# Fitting a nanobody to ribonuclease VapC

The nanobody in this study covers a patch of helices and connecting loops on an archaeal VapC ribonuclease, where hydrophobic side chains lie among polar and charged ones. All structures and binding outcomes here are computational estimates, and none has been measured.

Target sequence: MAELLDTSVVIELFKGNQKVLVQLSEDAEYALPSIVLFELLCGNLKPRQRLALEKMPVLDFDRTSAEIAGEIFRDLMSKGLRPPTKDLLIASTAIAHNATLYTCDADFERFKEYGLRVKVLER

Starting nanobody: EVQLVESGGGLVQPGRSLTLSCAASGFSVSDYSMGWYRQAPGKQRELVAAINDGGTDYADSVKGRFTISRDNAKNSIYLQMNSLRPEDTALYYCAAMEGLEIRLYWGQGTQVTVSS

Modelled complex:
Amino acid sequence: MAELLDTSVVIELFKGNQKVLVQLSEDAEYALPSIVLFELLCGNLKPRQRLALEKMPVLDFDRTSAEIAGEIFRDLMSKGLRPPTKDLLIASTAIAHNATLYTCDADFERFKEYGLRVKVLER
Amino acid sequence: EVQLVESGGGLVQPGRSLTLSCAASGFSVSDYSMGWYRQAPGKQRELVAAINDGGTDYADSVKGRFTISRDNAKNSIYLQMNSLRPEDTALYYCAAMEGLEIRLYWGQGTQVTVSS
């Protein structure tokens, strides 16, 4: 089972937050959604941080992800609950790849009803 | 090669103090997030204190009694343990965190026993 890191987790790891680290399994293989990689590359990365990101596997926002995201978007809009686009794309990537998303942002729990497996970490 | 060597453990009476030391080699402690962990018999290893560029963090059970510090010149970290209690009895480990590698580098541990 693939394990995906949200931007909030990567940022805390870059800060050296060991409280966040200990909530992750050392034996698991972690990857980034491509949208998370995009967000991180928009920032001012230290050379060591950029090198670390280059080693990370990436799970793409592919055709299946897009179909899932579109369905979720239409359902949420019909309820007046417009989601942040970034969160929707990340959640849909995780669902499409049958992956668990690790995040420090409890707002992702809104996607559990659409099949997202999410673990919300305490920072 | 990363190496961490703990020292300073021992048998102490409740209410007394100890200072643990961890000497690092193969990297600079200023470049890593450093931490102290402990494992009591029959329990999981737990984070006790951590120090990084953003400051320090402590487990609730040791707040106000323990202080983590870093000496870059000696490439070492320390844990000052005051007002020791029997429940602080554990094997104490120094650990270093490297970037996004979801992995800690560990020392061998130093035993702290708090007993009358």
């Amino acid at each position: 089972m693939a394990e995906l890191l949200d931007t909030s987790v990567v940022i805390e790891l870059f800060k050296g937050n060991q409280k966040v680290l200990v909530q992750l399994s050392e034996d698991a293989e972690y990857a980034l959604p491509s949208i998370v990689l995009f967000e991180l590359l928009c920032g001012n990365l230290k050379p060591r941080q950029r090198l670390a990101l280059e080693k990370m596997p990436v799970l793409d926002f592919d055709r299946t992800s897009a179909e899932i995201a579109g369905e979720i978007f239409r359902d949420l809009m019909s309820k007046g609950l417009r989601p942040p686009t970034k969160d929707l794309l990340i959640a849909s990537t995780a669902i499409a790849h049958n992956a668990t998303l690790y995040t420090c942002d409890a707002d992702f729990e809104r996607f559990k009803e659409y099949g997202l497996r999410v673990k919300v970490l305490e920072r | 090669e990363v190496q961490l060597v703990e020292s300073g453990g021992g048998l102490v009476q409740p209410g007394r103090s100890l200072t643990l030391s961890c000497a690092a080699s193969g990297f600079s402690v200023s470049d890593y997030s450093m931490g102290w962990y402990r494992q009591a018999p029959g329990k999981q290893r737990e984070l006790v204190a951590a120090i990084n560029d953003g400051g320090t963090d402590y487990a609730d059970s040791v707040k106000g009694r323990f202080t983590i510090s870093r000496d870059n010149a000696k490439n070492s970290i320390y844990l000052q343990m005051n007002s020791l209690r029997p429940e602080d009895t554990a094997l104490y480990y120094c650990a270093a965190m490297e970037g996004l590698e979801i992995r800690l580098y560990w020392g061998q541990g130093t035993q702290v026993t708090v007993s009358s």

Residues are numbered sequentially along each chain, without an antibody numbering scheme. Each mutant is made from, and compared with, the current lead, meaning the best design so far. All mutations are in the nanobody, whose variable loops are CDR1, CDR2 and CDR3.

## CDR1 and the end of CDR3

Problem: In CDR1, S33 hydrogen-bonds to target G16 and Q18. In CDR3, L104 rests on target L21 and makes a backbone hydrogen bond to target E26. What happens with S33→Y and L104→R?

Solution: Predicted binding is reduced, and the starting design remains the current lead. No reliable pose emerges. Tyrosine may crowd the serine's site, or arginine may suit the leucine contact poorly, but the effects cannot be separated.

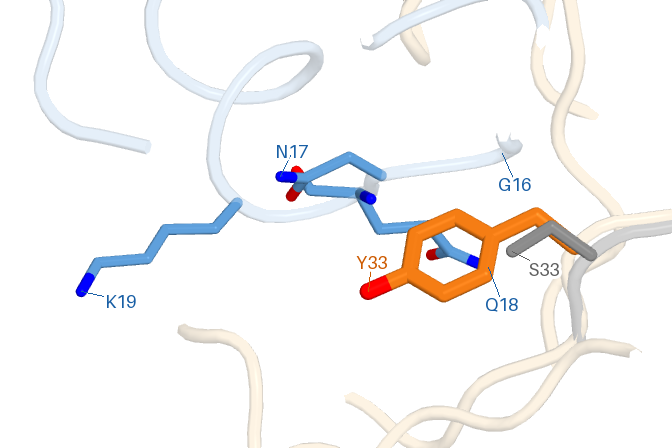
S33→Y is overlaid on the earlier pose near target G16, N17, Q18 and K19, with the old side chain gray, the new one orange and target residues blue. Here and below, any dashes link polar atoms that lie close in one sampled model; the text follows the consensus of the predictions, so the two can differ.

Problem: CDR3 residue R103 only grazes target L21 and E26. Does R103→N matter?

Solution: Predicted binding is essentially unchanged, so R103 stays. Asparagine makes no lasting contact, which suggests that this side chain contributes little.

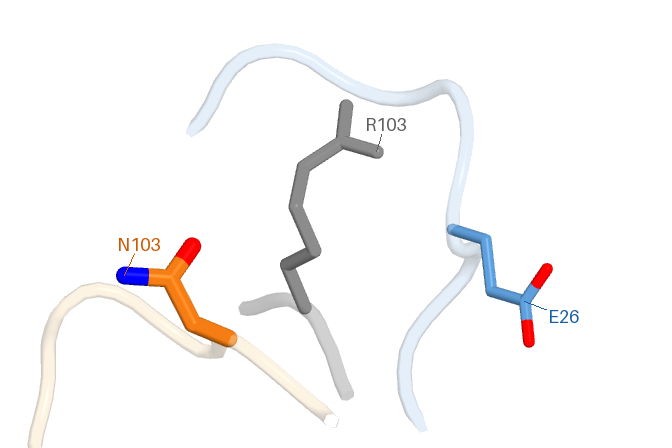
R103→N is shown beside target E26.

## CDR3 against the target helices

Problem: G99 in CDR3 has no side chain and just brushes target L13. What does G99→I do?

Solution: This mutant is predicted to bind better and becomes the current lead. I99 lies against target F14, R48 and Q49, probably covering surface that glycine cannot. Its neighbours adjust too: E98 gains a salt bridge to target R48, and L100 trades target V10, L13 and M56 for L51.

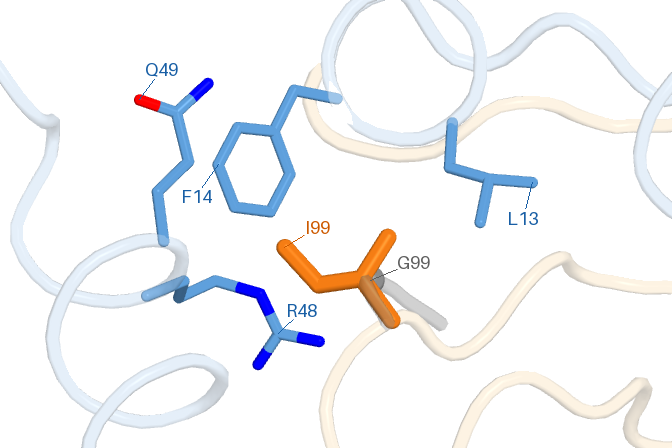
G99→I appears with target L13, F14, R48 and Q49.

Problem: L104 still leans on target L21. How does L104→F fare?

Solution: It is predicted to bind far worse and is set aside. The nanobody cannot be placed with confidence, so contacts offer no explanation.

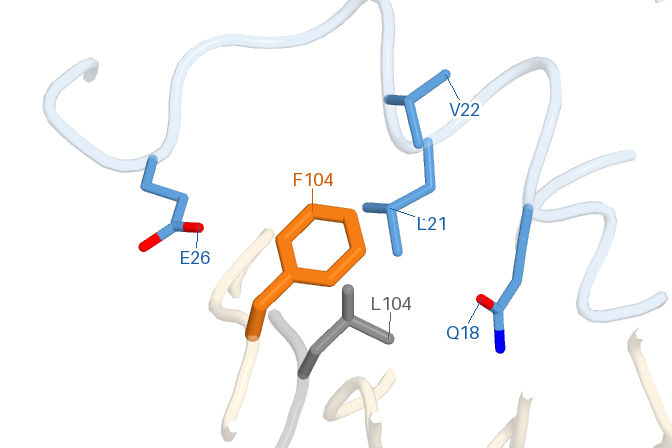
L104→F is drawn among target Q18, L21, V22 and E26.

Problem: Suppose L104→F, at that same contact, comes with E98→D, which shortens the CDR3 acid paired with target R48. What then?

Solution: Predicted binding is improved, and both mutations are carried forward. D98 keeps the salt bridge, while F104 meets target Q18, L21 and V22. E101 regains a salt bridge to target K55, although framework L47 leaves target Q18. Only E98→D distinguishes this mutant from the previous one, so the shorter acid may let this version of the loop accommodate the ring.

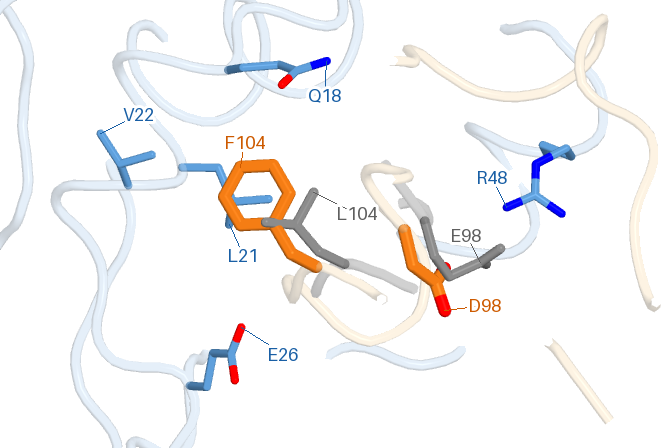
L104→F and E98→D are shown with target Q18, L21, V22, E26 and R48.

Problem: Near the start of CDR3, M97 touches target L13, G16, N17, Q18 and L21. What is the effect of M97→V?

Solution: Predicted binding is sharply reduced, and M97 stays. There is no dependable pose. Valine is also hydrophobic, but its short, branched side chain probably cannot reach as far as flexible methionine.

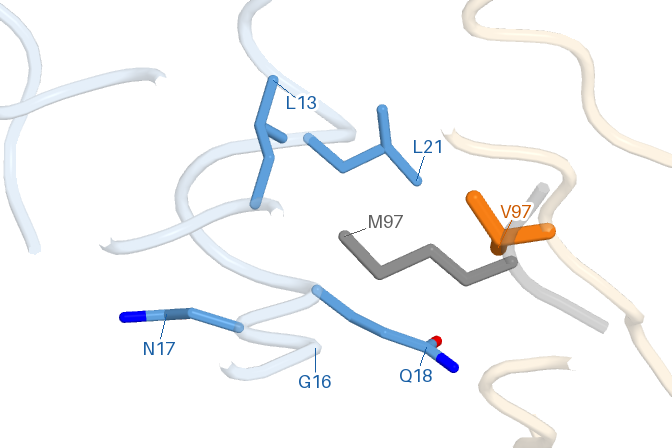
M97→V appears among target L13, G16, N17, Q18 and L21.

## CDR2 and the middle of CDR3

Problem: N52 in CDR2 hydrogen-bonds to the backbone of target K15, while L100 in CDR3 lies against target R48, L51, A52 and K55. What follows from N52→K with L100→D?

Solution: The pair is predicted to bind far worse and is dropped. No clear pose results. Losing leucine's packing is a plausible cost, though neither mutation is tested alone here.

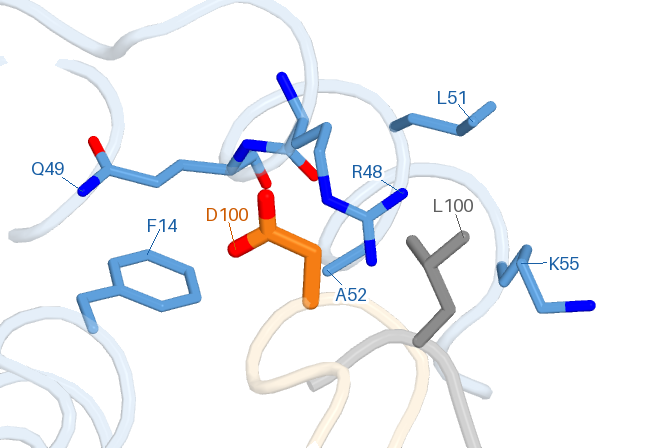
L100→D is overlaid on the earlier pose near target R48, L51, A52 and K55.

Problem: What if N52→K and L100→D are joined by M97→V, at the methionine lying between target L13 and L21?

Solution: Predicted binding is again greatly reduced, and the current lead stands. The pose remains uncertain, with no sign that these mutations compensate for one another.

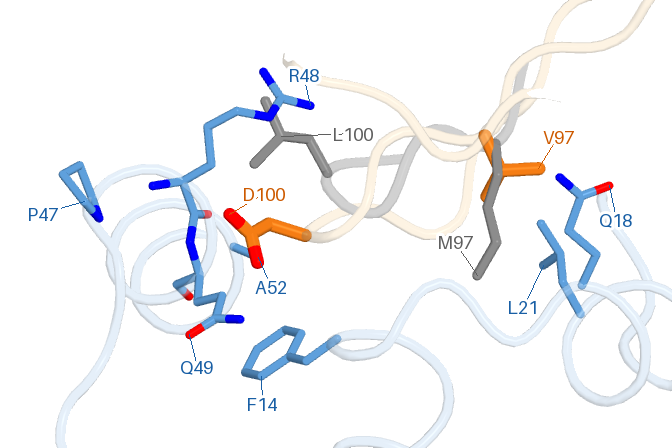
L100→D and M97→V are overlaid on the earlier pose near target F14, Q18, L21, R48 and Q49.

Problem: I99 sits against target F14, R48 and Q49. How does I99→N, similar in size but polar, compare?

Solution: It is predicted to bind far worse, so isoleucine stays. N99 hydrogen-bonds to the backbone of target L13, and other CDR3 residues find new packing. However, binder Y32 loses its hydrogen bond to target R48, S33 its backbone bond to target Q18, and M97 its contact with target L13. The gains apparently fail to repay these losses and that of isoleucine's packing.

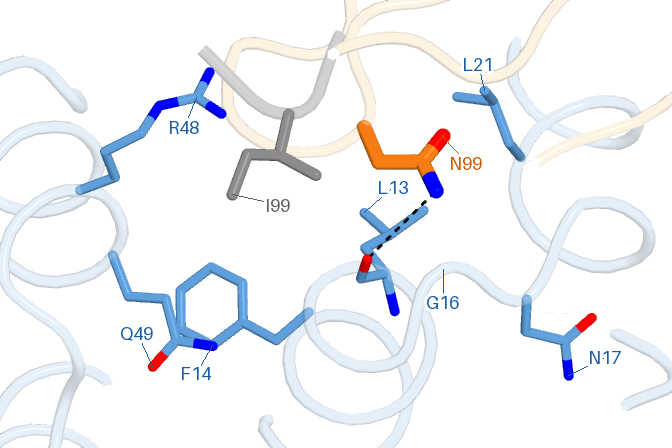
I99→N is drawn with target L13, F14, R48 and Q49.

Problem: N52 bonds to target K15, D98 pairs with target R48, and L100 rests on the helix carrying that arginine. What do N52→K, D98→E and L100→D do together?

Solution: Predicted binding is improved, and all three enter the current lead. The pose shifts. K52 keeps the backbone bond, and E98 both pairs with and lies along target R48. D100 forms a salt bridge to target K46, a hydrogen bond to target Q49 and a backbone-to-backbone bond with target F14. In the framework, Y37 gains a bond to the backbone of target Q18, and R45 reaches target V22 and L24. Binder Y32, M34 and I99 give up contacts.

D98→E is the only difference from the earlier N52→K, L100→D mutant. The longer acid may therefore permit a pose in which D100 finds polar partners.

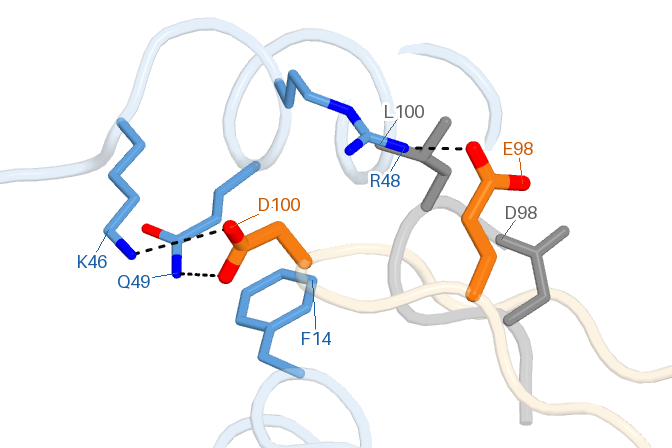
L100→D and D98→E appear with target F14, K46, R48 and Q49, with the old binder laid onto the new pose.

Problem: K52 now bonds to the backbone of target K15. What does the reversal K52→N show?

Solution: Predicted binding is about the same, and K52 is retained. Asparagine only skims target K15, so that bond seems dispensable. This mutant also differs from the lone L104→F mutant only by L100→D, which points to a real contribution from aspartate in this setting.

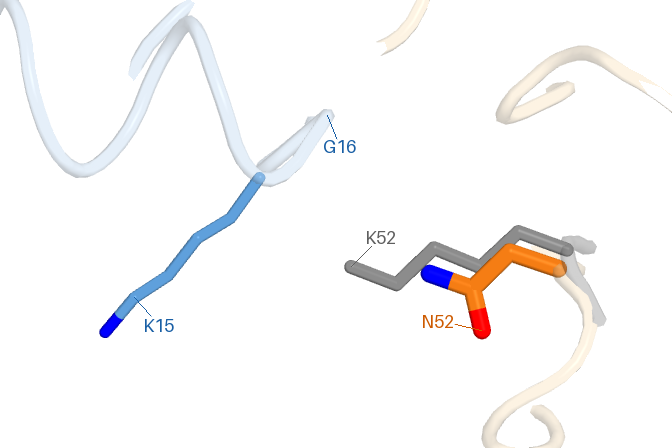
K52→N is shown beside target K15 and G16.

## Around the target's hydrophobic patch

Problem: G35 in CDR1 scarcely reaches target Q18. In CDR3, E101 touches target A52 and pairs with target K55, while I102 nestles against target V10, F14 and M56. What comes of G35→Q, E101→L and I102→Y?

Solution: This mutant is predicted to bind far worse and is not kept. It has no trustworthy pose. Crowding by glutamine or tyrosine and loss of the salt bridge are all possible causes.

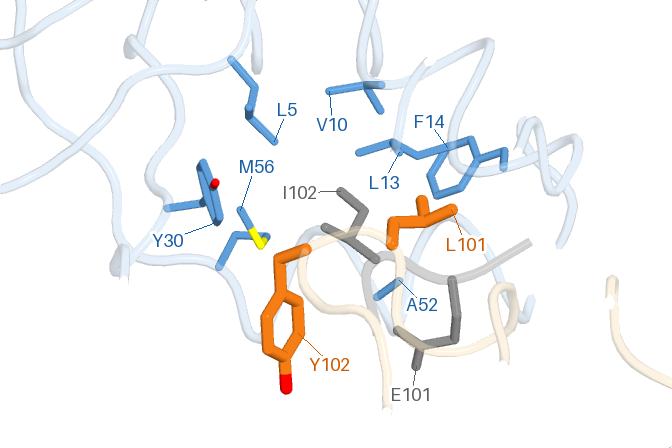
I102→Y and E101→L are overlaid on the earlier pose near target V10, F14, A52 and M56.

Problem: In the shifted pose, I99 only lightly contacts target F14, K15, G16 and R48. Does I99→L make a difference?

Solution: Predicted binding hardly moves, and I99 stays. L99 hydrogen-bonds to target R48 through its backbone, which needs no particular side chain. Either hydrophobic isomer appears acceptable.

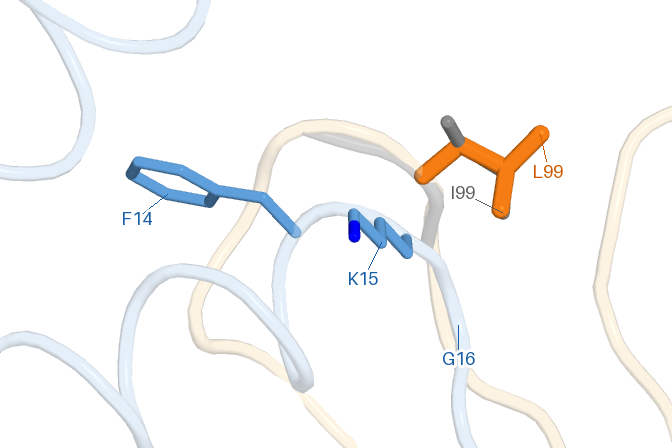
I99→L appears with target F14, K15 and G16.

Problem: K52 bonds to target K15, M97 fits between target L13, Q18 and L21, and F104 now covers target L13, L21 and L24. What about K52→N, M97→E and F104→L?

Solution: Predicted binding is much reduced, leaving the current lead in place. No convincing pose is found. Since K52→N alone is neutral, suspicion falls on the charge at 97, the smaller side chain at 104, or both.

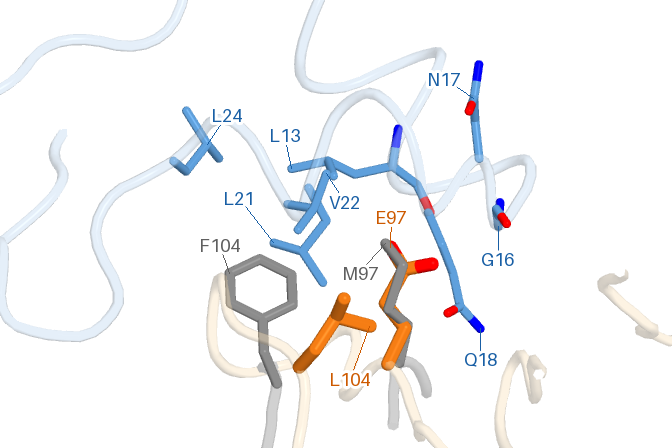
M97→E and F104→L are drawn with target L13, Q18, L21 and L24.

## Along the target from G16 to Y30

Problem: S33 rests on target G16 and bonds to its backbone, while holding target Q18 through both side chain and backbone. What does S33→L do?

Solution: Leucine is predicted to bind far worse, so serine stays. L33 still touches target G16, but the hydrogen bonds vanish. Framework Y37 also loses contacts with target Q18, as L47 does with target K19. The site seems to need a small residue that can hydrogen-bond.

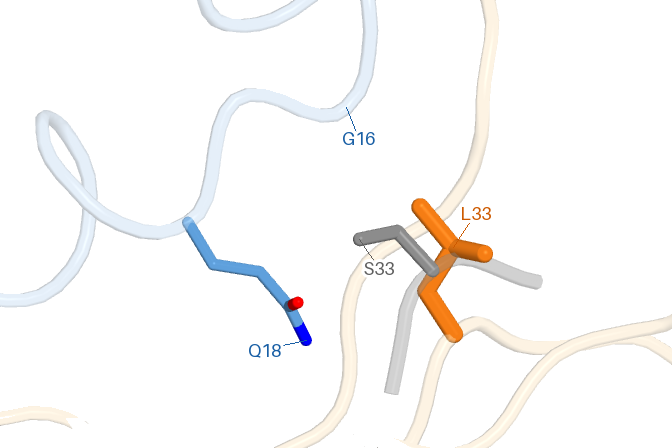
S33→L is shown with target G16 and Q18.

Problem: F104 lies across target L13, L21 and L24. How does F104→W compare?

Solution: Predicted binding is improved, and W104 joins the current lead. It keeps those leucine contacts and extends to target Y30, while I99 gains a backbone hydrogen bond to target R48. The broader ring probably covers the hydrophobic surface more fully.

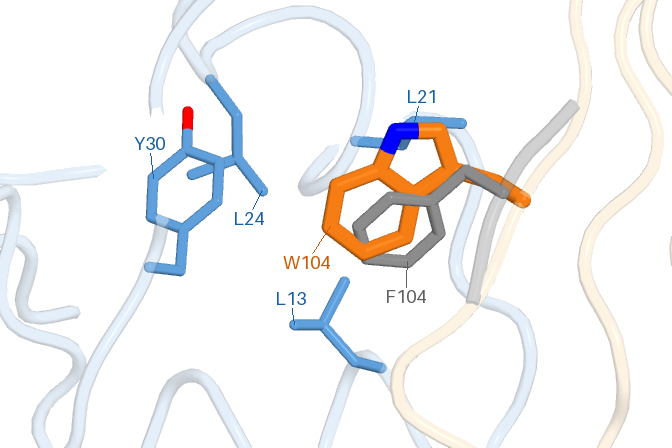
F104→W appears against target L13, L21, L24 and Y30.

Problem: S33 bonds to target G16 and Q18, and E101 meets target A52 and K55. What results from S33→R with E101→L?

Solution: The mutant is predicted to bind far worse and is discarded. Its placement is unresolved. The result fits the other bulky replacements of S33, but losing E101's salt bridge may also contribute.

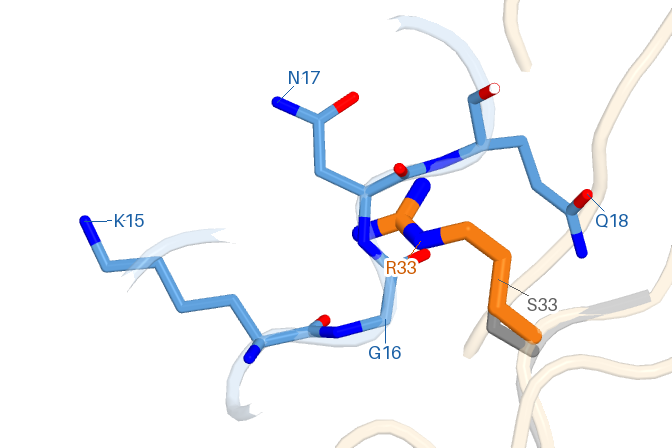
S33→R is overlaid on the earlier pose near target K15, G16, N17 and Q18.

Problem: K52 bonds to target K15, M97 contacts the stretch from target L13 to L21, and I99's backbone bonds to target R48. Where do K52→W, M97→S and I99→Q take us?

Solution: Predicted binding is greatly reduced, and none is kept. W52 has no stable contact, S97 hydrogen-bonds to target Q18, and Q99 merely brushes target F14 and R48. Framework R45 loses its bonds to the backbones of target V22 and L24. Lost methionine packing would fit the other mutants at 97, though it is not isolated here.

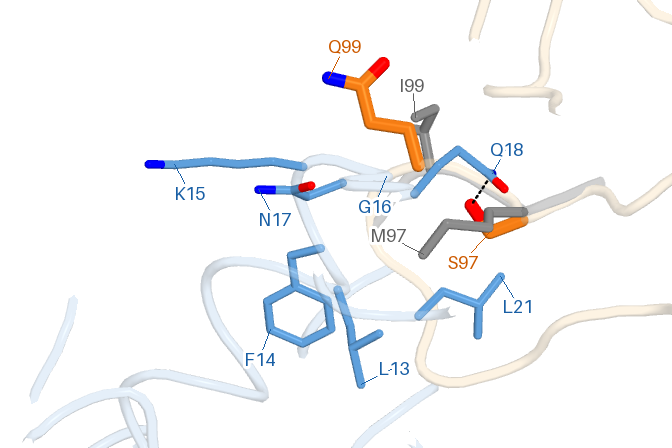
M97→S and I99→Q are drawn with target L13, F14, G16, Q18 and L21.

## The whole interface

The best design overall is the F104→W mutant, which differs from the start by N52→K, G99→I, L100→D and L104→W. It is predicted to bind far better than the starting nanobody, and its interface is modelled with confidence.

Final nanobody: EVQLVESGGGLVQPGRSLTLSCAASGFSVSDYSMGWYRQAPGKQRELVAAIKDGGTDYADSVKGRFTISRDNAKNSIYLQMNSLRPEDTALYYCAAMEIDEIRWYWGQGTQVTVSS

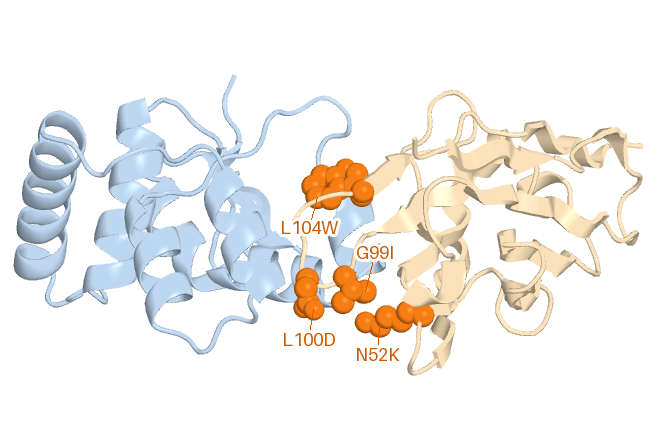
The final complex shows the target in pale blue and the binder in pale orange, with side chains that differ from the start as orange spheres.

Around target G16 and Q18, the predictions favor a small hydrogen-bonding serine at binder position 33 and a long, flexible methionine at 97. On the hydrophobic patch, they favor tryptophan at 104, with I102 alongside on target V10, F14 and M56. Framework Y37, R45 and L47 extend the interface along the stretch from target Q18 to E26.

On the target's basic edge, the favored design pairs binder E98, D100 and E101 with target R48, K46 and K55, respectively. Isoleucine or leucine suits position 99, while 52 and 103 both tolerate asparagine.

The predictions argue against bulk at 33, short or polar replacements at 97, and polar amides at 99. They also favor choosing positions 98, 100 and 104 together, because the same mutation can raise or lower predicted binding depending on the rest of the loop.